# Designing a Minibinder Against a DUF3168 Protein

The starting design is a 94-residue minibinder that lays two strands and a long loop against a DUF3168 domain-containing protein from Burkholderiales.

Target, possibly a single domain: MSIQNQLFTLLSGGATLAGARIYPLTAPDGVVRPYITYQRIFSNSENVLSGSTNLFNTRMQIDMYALIYFDAISLAAQVDSLMSSWIVQNVSLLSRDFYEDAVKLFRVSVDYSIWH

Starting binder: SNIRRVNIRIRIRDEDGDVIMQKDDYDYTFIIGETVEVVVDVPPAGSAAPDPVDYDGKTITVEIYDADTDELINSNTVTVDPDDEDVEVDVIVN

A model of the two together, with the target as the first chain:
């Protein structure tokens, strides 16, 4: 099972404010808020440790979208709790808050380094 | 070392060329000459998420902008193949 499928399973089963509304990259039009998206972002320099070993590092960007800022923050806290208790080793690298004018939503974005 | 502060924009266009998603991220730091690799996961078969977007035949564009001037540094566009599970869009920071 891919790391992205394992992440989907963790998040969708975690009873967060997003429920099962967990999507790669973008959500469909009309999706109920709040919801979560995820995508991998990495650079060549970050892949050095993964060589030919059985250990990989994936940088995953997880975005929490909500109509109300507090809901985006609360959802981010729920995701952090799930990631912290996950058997898959990971660490949060950075967190950023946005307001996305195009969709009129708050977005909290957190990058995770995941070892699998 | 030669470092660039950049903003990254991801856009998805449908088969008609209309932008259906844009995501902007701010203040990434890269070394000049480094390749930024954005890996976009397309939905696997059997995903439990309700009504996910179908990416087949859509395009994904990654653009890199100077964080101070908003000048476009570089970009790349990839069309999602129906057989792909992951799409990688590589952009050189120059």
């Amino acid at each position: 099972m891919s790391i992205q499928n394992q992440l989907f399973t963790l998040l969708s089963g975690g009873a967060t404010l997003a429920g099962a509304r967990i999507y790669p990259l973008t959500a469909p039009d009309g999706v109920v808020r709040p919801y979560i998206t995820y995508q991998r972002i990495f650079s060549n320099s970050e892949n050095v440790l993964s060589g030919s070993t059985n250990l990989f590092n994936t940088r995953m960007q997880i975005d929490m979208y909500a109509l109300i800022y507090f809901d985006a923050i609360s959802l981010a806290a729920q995701v952090d709790s799930l990631m912290s208790s996950w058997i898959v080793q990971n660490v949060s690298l950075l967190s950023r808050d946005f307001y996305e004018d195009a969709v009129k939503l708050f977005r909290v974005s957190v990058d995770y380094s995941i070892w699998h | 070392s030669n470092i660039r502060r950049v903003n990254i924009r991801i856009r998805i266009r449908d088969e008609d060329g209309d932008v259906i998603m844009q995501k902007d991220d701010y203040d990434y730091t890269f070394i000049i000459g480094e390749t930024v690799e954005v890996v976009v996961d397309v939905p696997p078969a059997g995903s439990a998420a309700p009504d996910p977007v179908d990416y087949d035949g859509k395009t994904i564009t990654v653009e890199i902008y100077d964080a101070d001037t908003d000048e476009l540094i570089n970009s790349n566009t990839v069309t999602v193949d129906p057989d792909d599970e992951d799409v990688e869009v590589d952009v050189i920071v120059n």

The binder's third strand pairs with the target backbone at Arg40 and Phe42. Its second strand crosses the target's polar sheet, and its loop lies along target Tyr23 to Pro28. All structures and binding outcomes here are predictions from a modeled interface, not measurements. Each mutant is made from, and compared with, the best design so far.

## Contacts along the strands and loop

Y26H+D27E+P44F is computed to be strongly unfavorable. Binder Tyr26 rests on target Phe98, Pro44 touches target Asn5, and Asp27 has no steady partner. The mutant yields no reliable bound structure, and the loss cannot be assigned to one mutation.

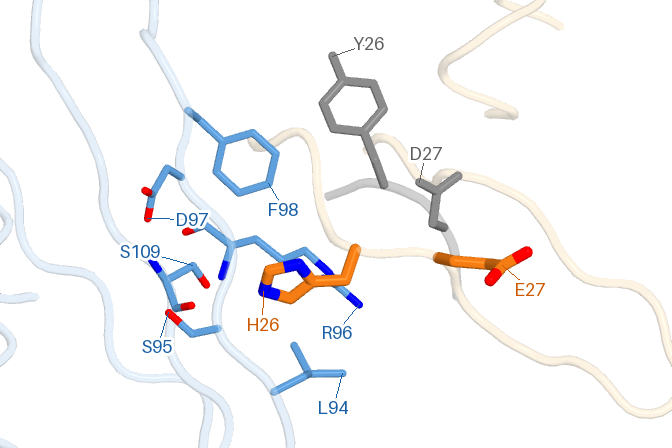
Y26H and D27E overlaid on the earlier pose near target Arg96 and Phe98, with old side chains gray, new ones orange and target residues blue. Here and below, any dashes link polar atoms that lie close in one sampled model; the text follows the consensus of the predictions, so the two can differ.

With I12Y+V36Y, predicted binding is sharply reduced. Binder Ile12 sits against target Leu25 and Thr26, while Val36 grazes target Phe42. Either tyrosine may be too bulky, but no dependable model of the complex confirms this.

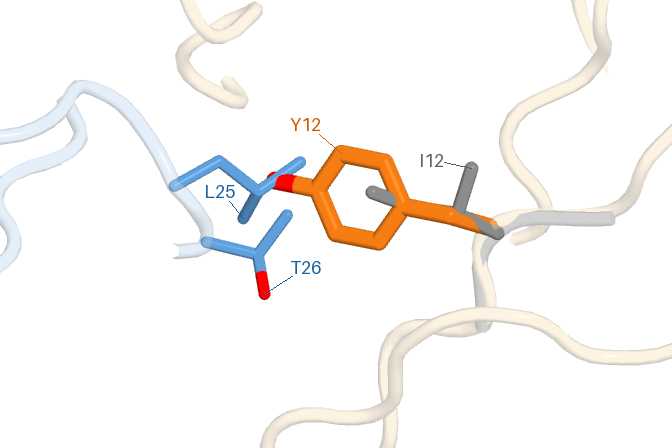
I12Y overlaid on the earlier pose beside target Leu25 and Thr26.

I12H+K23V+D41E greatly reduces predicted binding. Binder Lys23 hydrogen-bonds to target Thr37, Gln39 and the Leu25 backbone, and forms a salt bridge with Asp63. Valine can do none of this. However, Ile12's packing and Asp41's bridge to target Arg40 are also at stake, and the mutant's placement is uncertain.

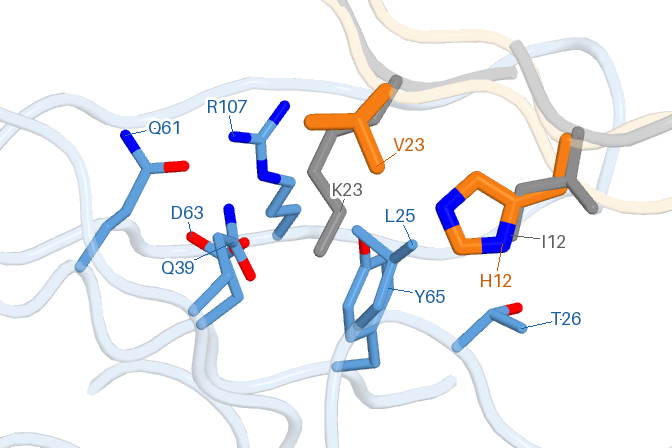
K23V and I12H overlaid on the earlier pose near target Leu25, Gln39 and Asp63.

E34D is computed to be highly unfavorable. Binder Glu34 hydrogen-bonds to target Ser43 and Ser45. Aspartate keeps the charge on a shorter side chain, yet in this background no credible complex emerges, leaving the cause unclear.

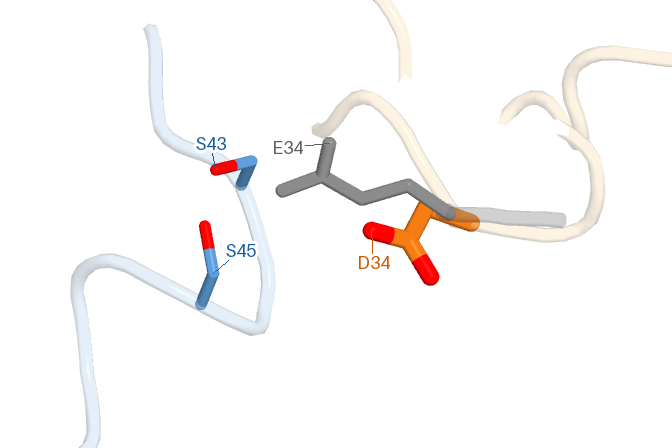
E34D overlaid on the earlier pose beside target Ser43 and Ser45.

Under Y55F, predicted binding falls steeply. Binder Tyr55 packs against target Leu25 and Thr26 and hydrogen-bonds to the Pro24 and Thr26 backbone. The mutant cannot be placed reliably, and since phenylalanine lacks only the hydroxyl, that group probably anchors the loop.

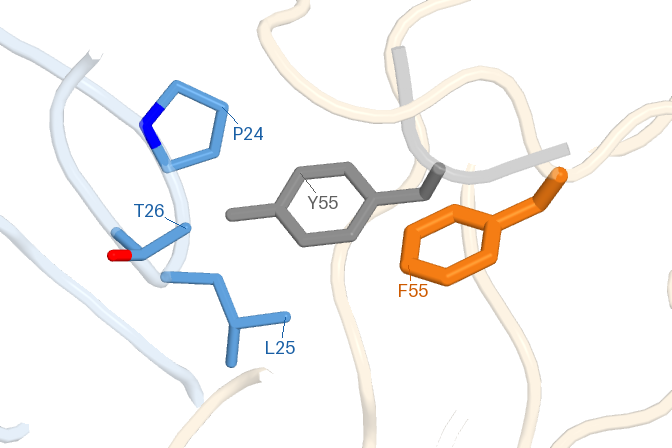
Y55F beside target Pro24, Leu25 and Thr26.

For E34Q+S47L+D86W, the computed effect is very unfavorable. It neutralizes binder Glu34 beside the target serines, enlarges Ser47 near target Phe8, and removes the acid that pairs with target Arg40. With no trustworthy pose, these effects cannot be separated.

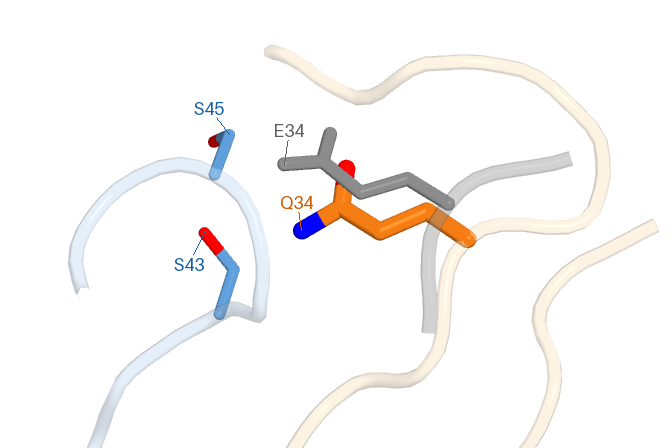
E34Q overlaid on the earlier pose beside target Ser43 and Ser45.

## The rim of the interface

F30Q+D86E reduces predicted binding. Binder Gln30 hydrogen-bonds to target Ser43, where phenylalanine had packed. Glu86 keeps the bridge to target Arg40 and also reaches Gln4. But the binder shifts: Ile12 and Met21 leave target Thr26, and Lys23 loses its bond to the target's Leu25 backbone. The new contacts apparently do not compensate.

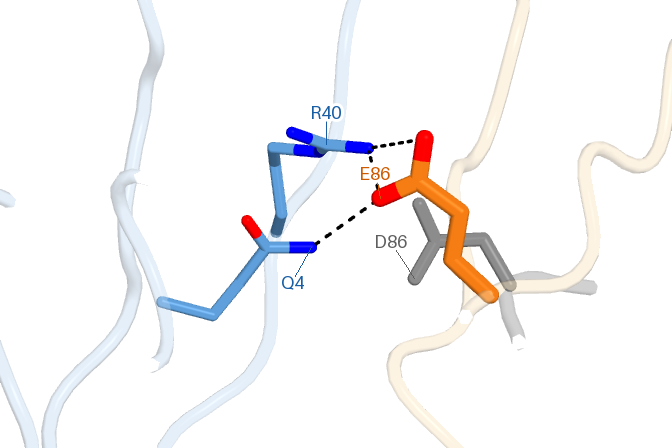
D86E beside target Gln4 and Arg40.

F30L+P50F+D51E is computed to be unfavorable. Binder Leu30 loses touch with target Ser43. Phe50 packs against target Phe8 and Tyr23 but lacks proline's backbone hydrogen bond to Tyr23, while Glu51 only brushes the surface. Both losing replacements of Phe30 suggest its ring is useful, though neither isolates it.

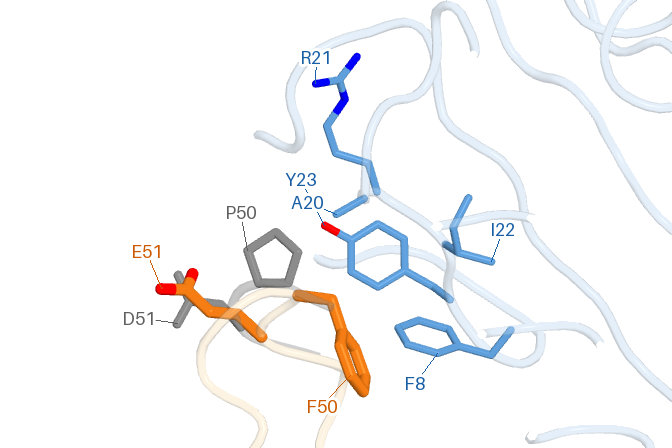
P50F and D51E near target Phe8, Arg21 and Tyr23.

M21Q+D86E leaves predicted binding essentially unchanged. Binder Gln21 gives up methionine's packing on target Leu25 but hydrogen-bonds to Thr26, and Glu86 preserves the bridge to target Arg40. Position 21 evidently tolerates a polar side chain.

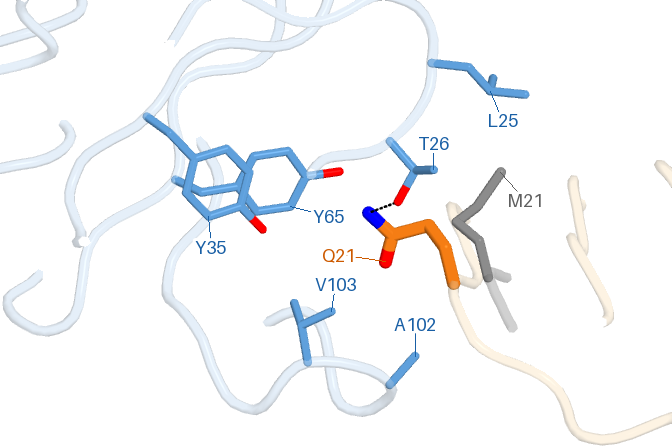
M21Q near target Leu25 and Thr26.

V39I is computed to be about neutral. Binder Ile39 retains the backbone pairing and packing with target Arg40, though it loses valine's contact with Phe42. Strand pairing uses main-chain atoms, which may explain why either branched residue serves.

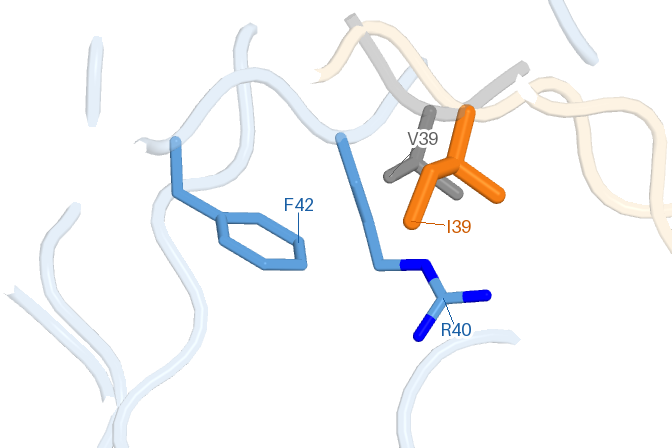
V39I beside target Arg40 and Phe42.

## The Leu25 patch and the polar sheet

With I60W, predicted binding is severely reduced. Binder Ile60 lies at the fringe of target Leu25. Tryptophan might crowd this patch or disturb the binder's fold, but no convincing complex is available to distinguish these.

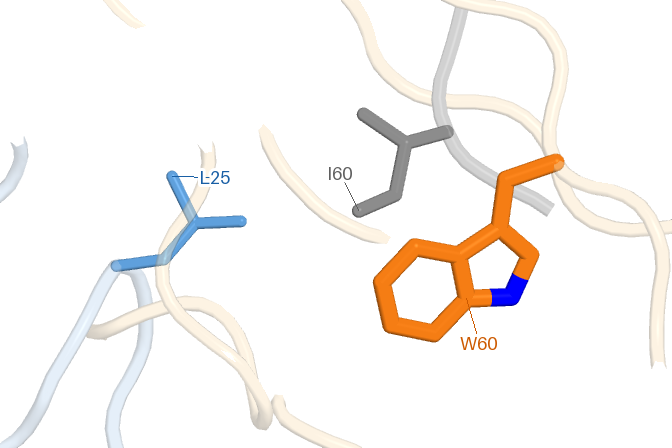
I60W overlaid on the earlier pose near target Leu25.

D25K+E34S+A48N is computed to be markedly unfavorable. Binder Lys25 loses aspartate's links to target Gln61 and Arg107 and brings positive charge near target arginines. Ser34 no longer holds the target serines, and Asn48 merely skims target Phe8. Binder Tyr26 also loses its backbone bond to target Arg96. Any of these could contribute.

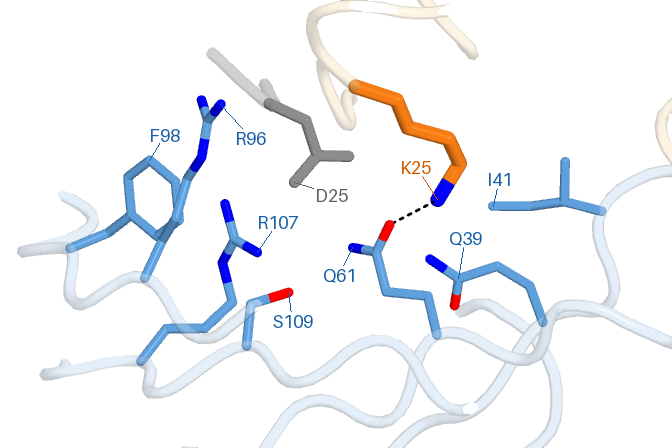
D25K near target Gln61, Arg96 and Arg107.

M21R+D51E improves predicted binding and becomes the best design so far. Binder Arg21 still packs against target Thr26, and now hydrogen-bonds to the Ala27 backbone and forms a salt bridge with Asp29. Its long, positively tipped side chain suits this acidic loop. Glu51 remains peripheral, so arginine is the likelier contributor, although it is not tested alone.

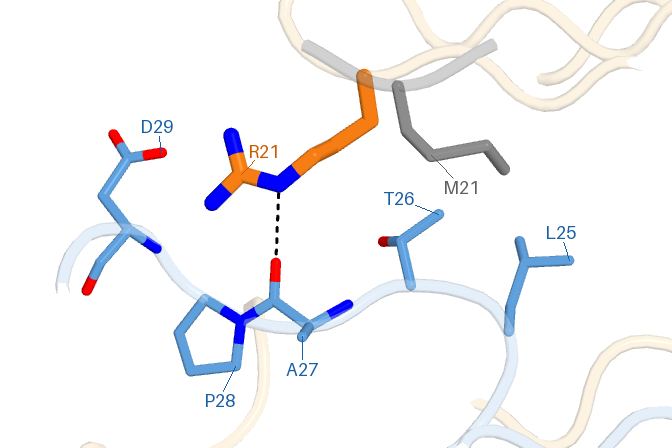
M21R beside target Thr26, Ala27 and Asp29.

D25T is computed to be favorable and is carried forward. Binder Asp25 bridges to target Arg107 but, in this background, also lies near the like-charged target Asp63. Threonine gives up the bridge, keeps the hydrogen bond to target Gln61 and adds one to Arg96. A neutral hydroxyl plausibly suits this mixed-charge surface by bonding without repulsion.

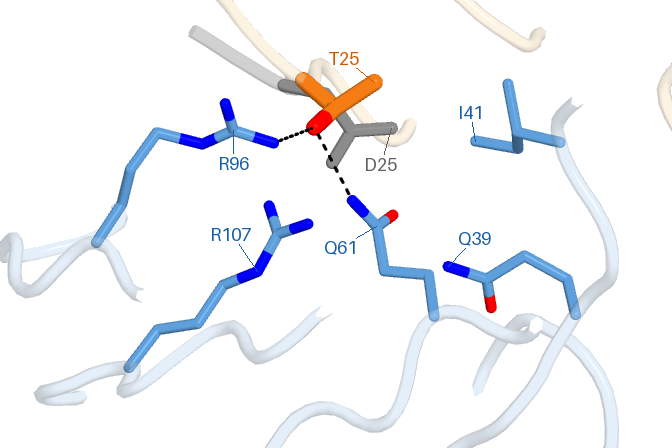
D25T near target Gln61, Arg96 and Arg107.

## The third strand and adjoining loop

For V38A+A49L+Y55M, predicted binding is greatly reduced. Binder Leu49 gains packing against target Gln4, Asn5 and Phe8. Ala38, however, scarcely reaches target Ile41, which valine had packed against, and Met55 loses tyrosine's bonds to target Pro24 and Thr26. This agrees with Y55F, though Tyr55 need not be the sole cause.

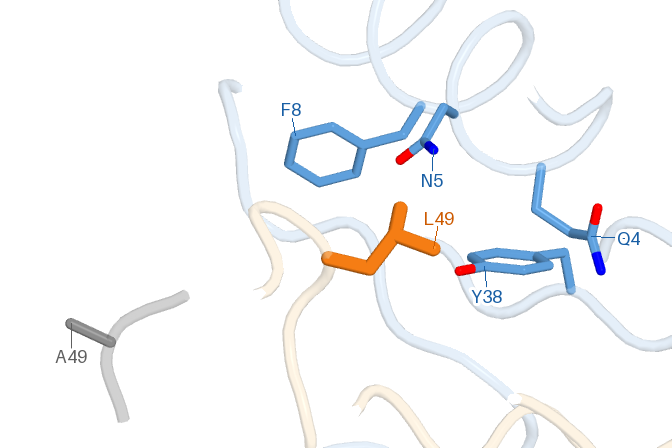
A49L near target Gln4, Asn5 and Phe8, with the old binder overlaid on the new pose.

E34D+E37N+D56N is computed to be favorable and is retained. Binder Asp34 keeps the hydrogen bonds to target Ser43 and Ser45 and adds others to the Asn44 and Ser45 backbone. Asn37 still pairs with target Phe42 and now hydrogen-bonds to Asn44, while Asn56 makes no lasting contact. Short polar side chains appear to fit here. Because E34D alone was strongly unfavorable in the starting design, its effect seems to depend on the accompanying or earlier mutations.

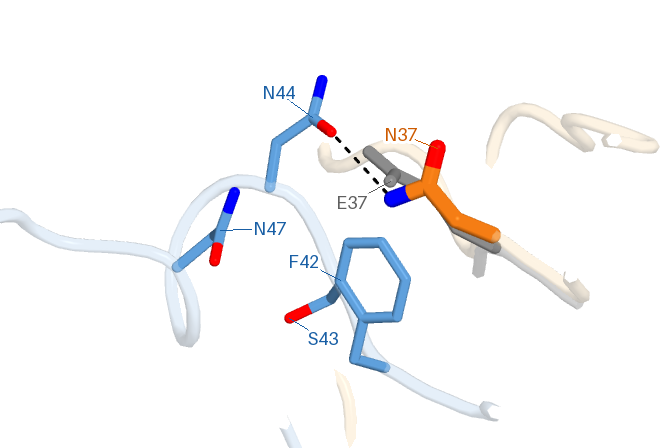
E37N beside target Phe42 and Asn44.

## The assembled interface

The overall best design carries M21R+D25T+E34D+E37N+D51E+D56N. Its predicted binding is greatly improved over the start, and its interface is modeled with confidence.

Final binder: SNIRRVNIRIRIRDEDGDVIRQKDTYDYTFIIGDTVNVVVDVPPAGSAAPEPVDYNGKTITVEIYDADTDELINSNTVTVDPDDEDVEVDVIVN

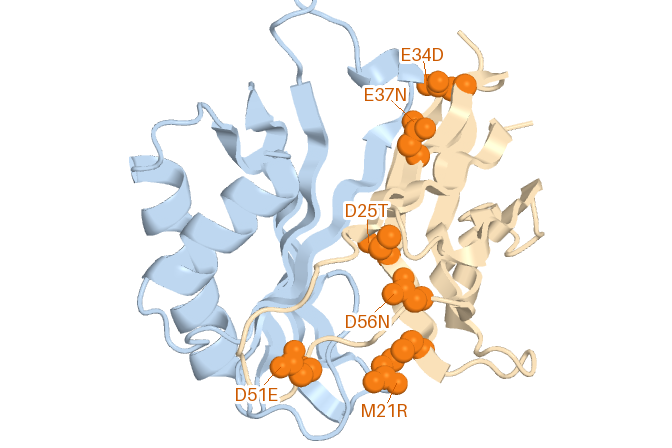
The final complex, with the target pale blue, the binder pale orange and side chains that differ from the start as orange spheres.

The predictions favor a binder strand paired with the target's Arg40 to Asn44 edge, with branched hydrophobic residues at binder positions 38 and 39 and, in combination, Asp34 and Asn37. At the target's Pro24 to Asp29 loop, they favor aliphatic Ile12, Tyr55 with its hydroxyl, and a long cation at binder position 21. On the target's sheet, they favor Lys23 facing target Asp63 and a small neutral hydroxyl at binder position 25, with Tyr26 and Phe30 kept aromatic.

The same predictions argue against bulky rings at binder positions 12 and 60, a charge at 25, and new rim contacts gained at the expense of backbone hydrogen bonds. Several of these preferences rest on combined mutations and remain tentative.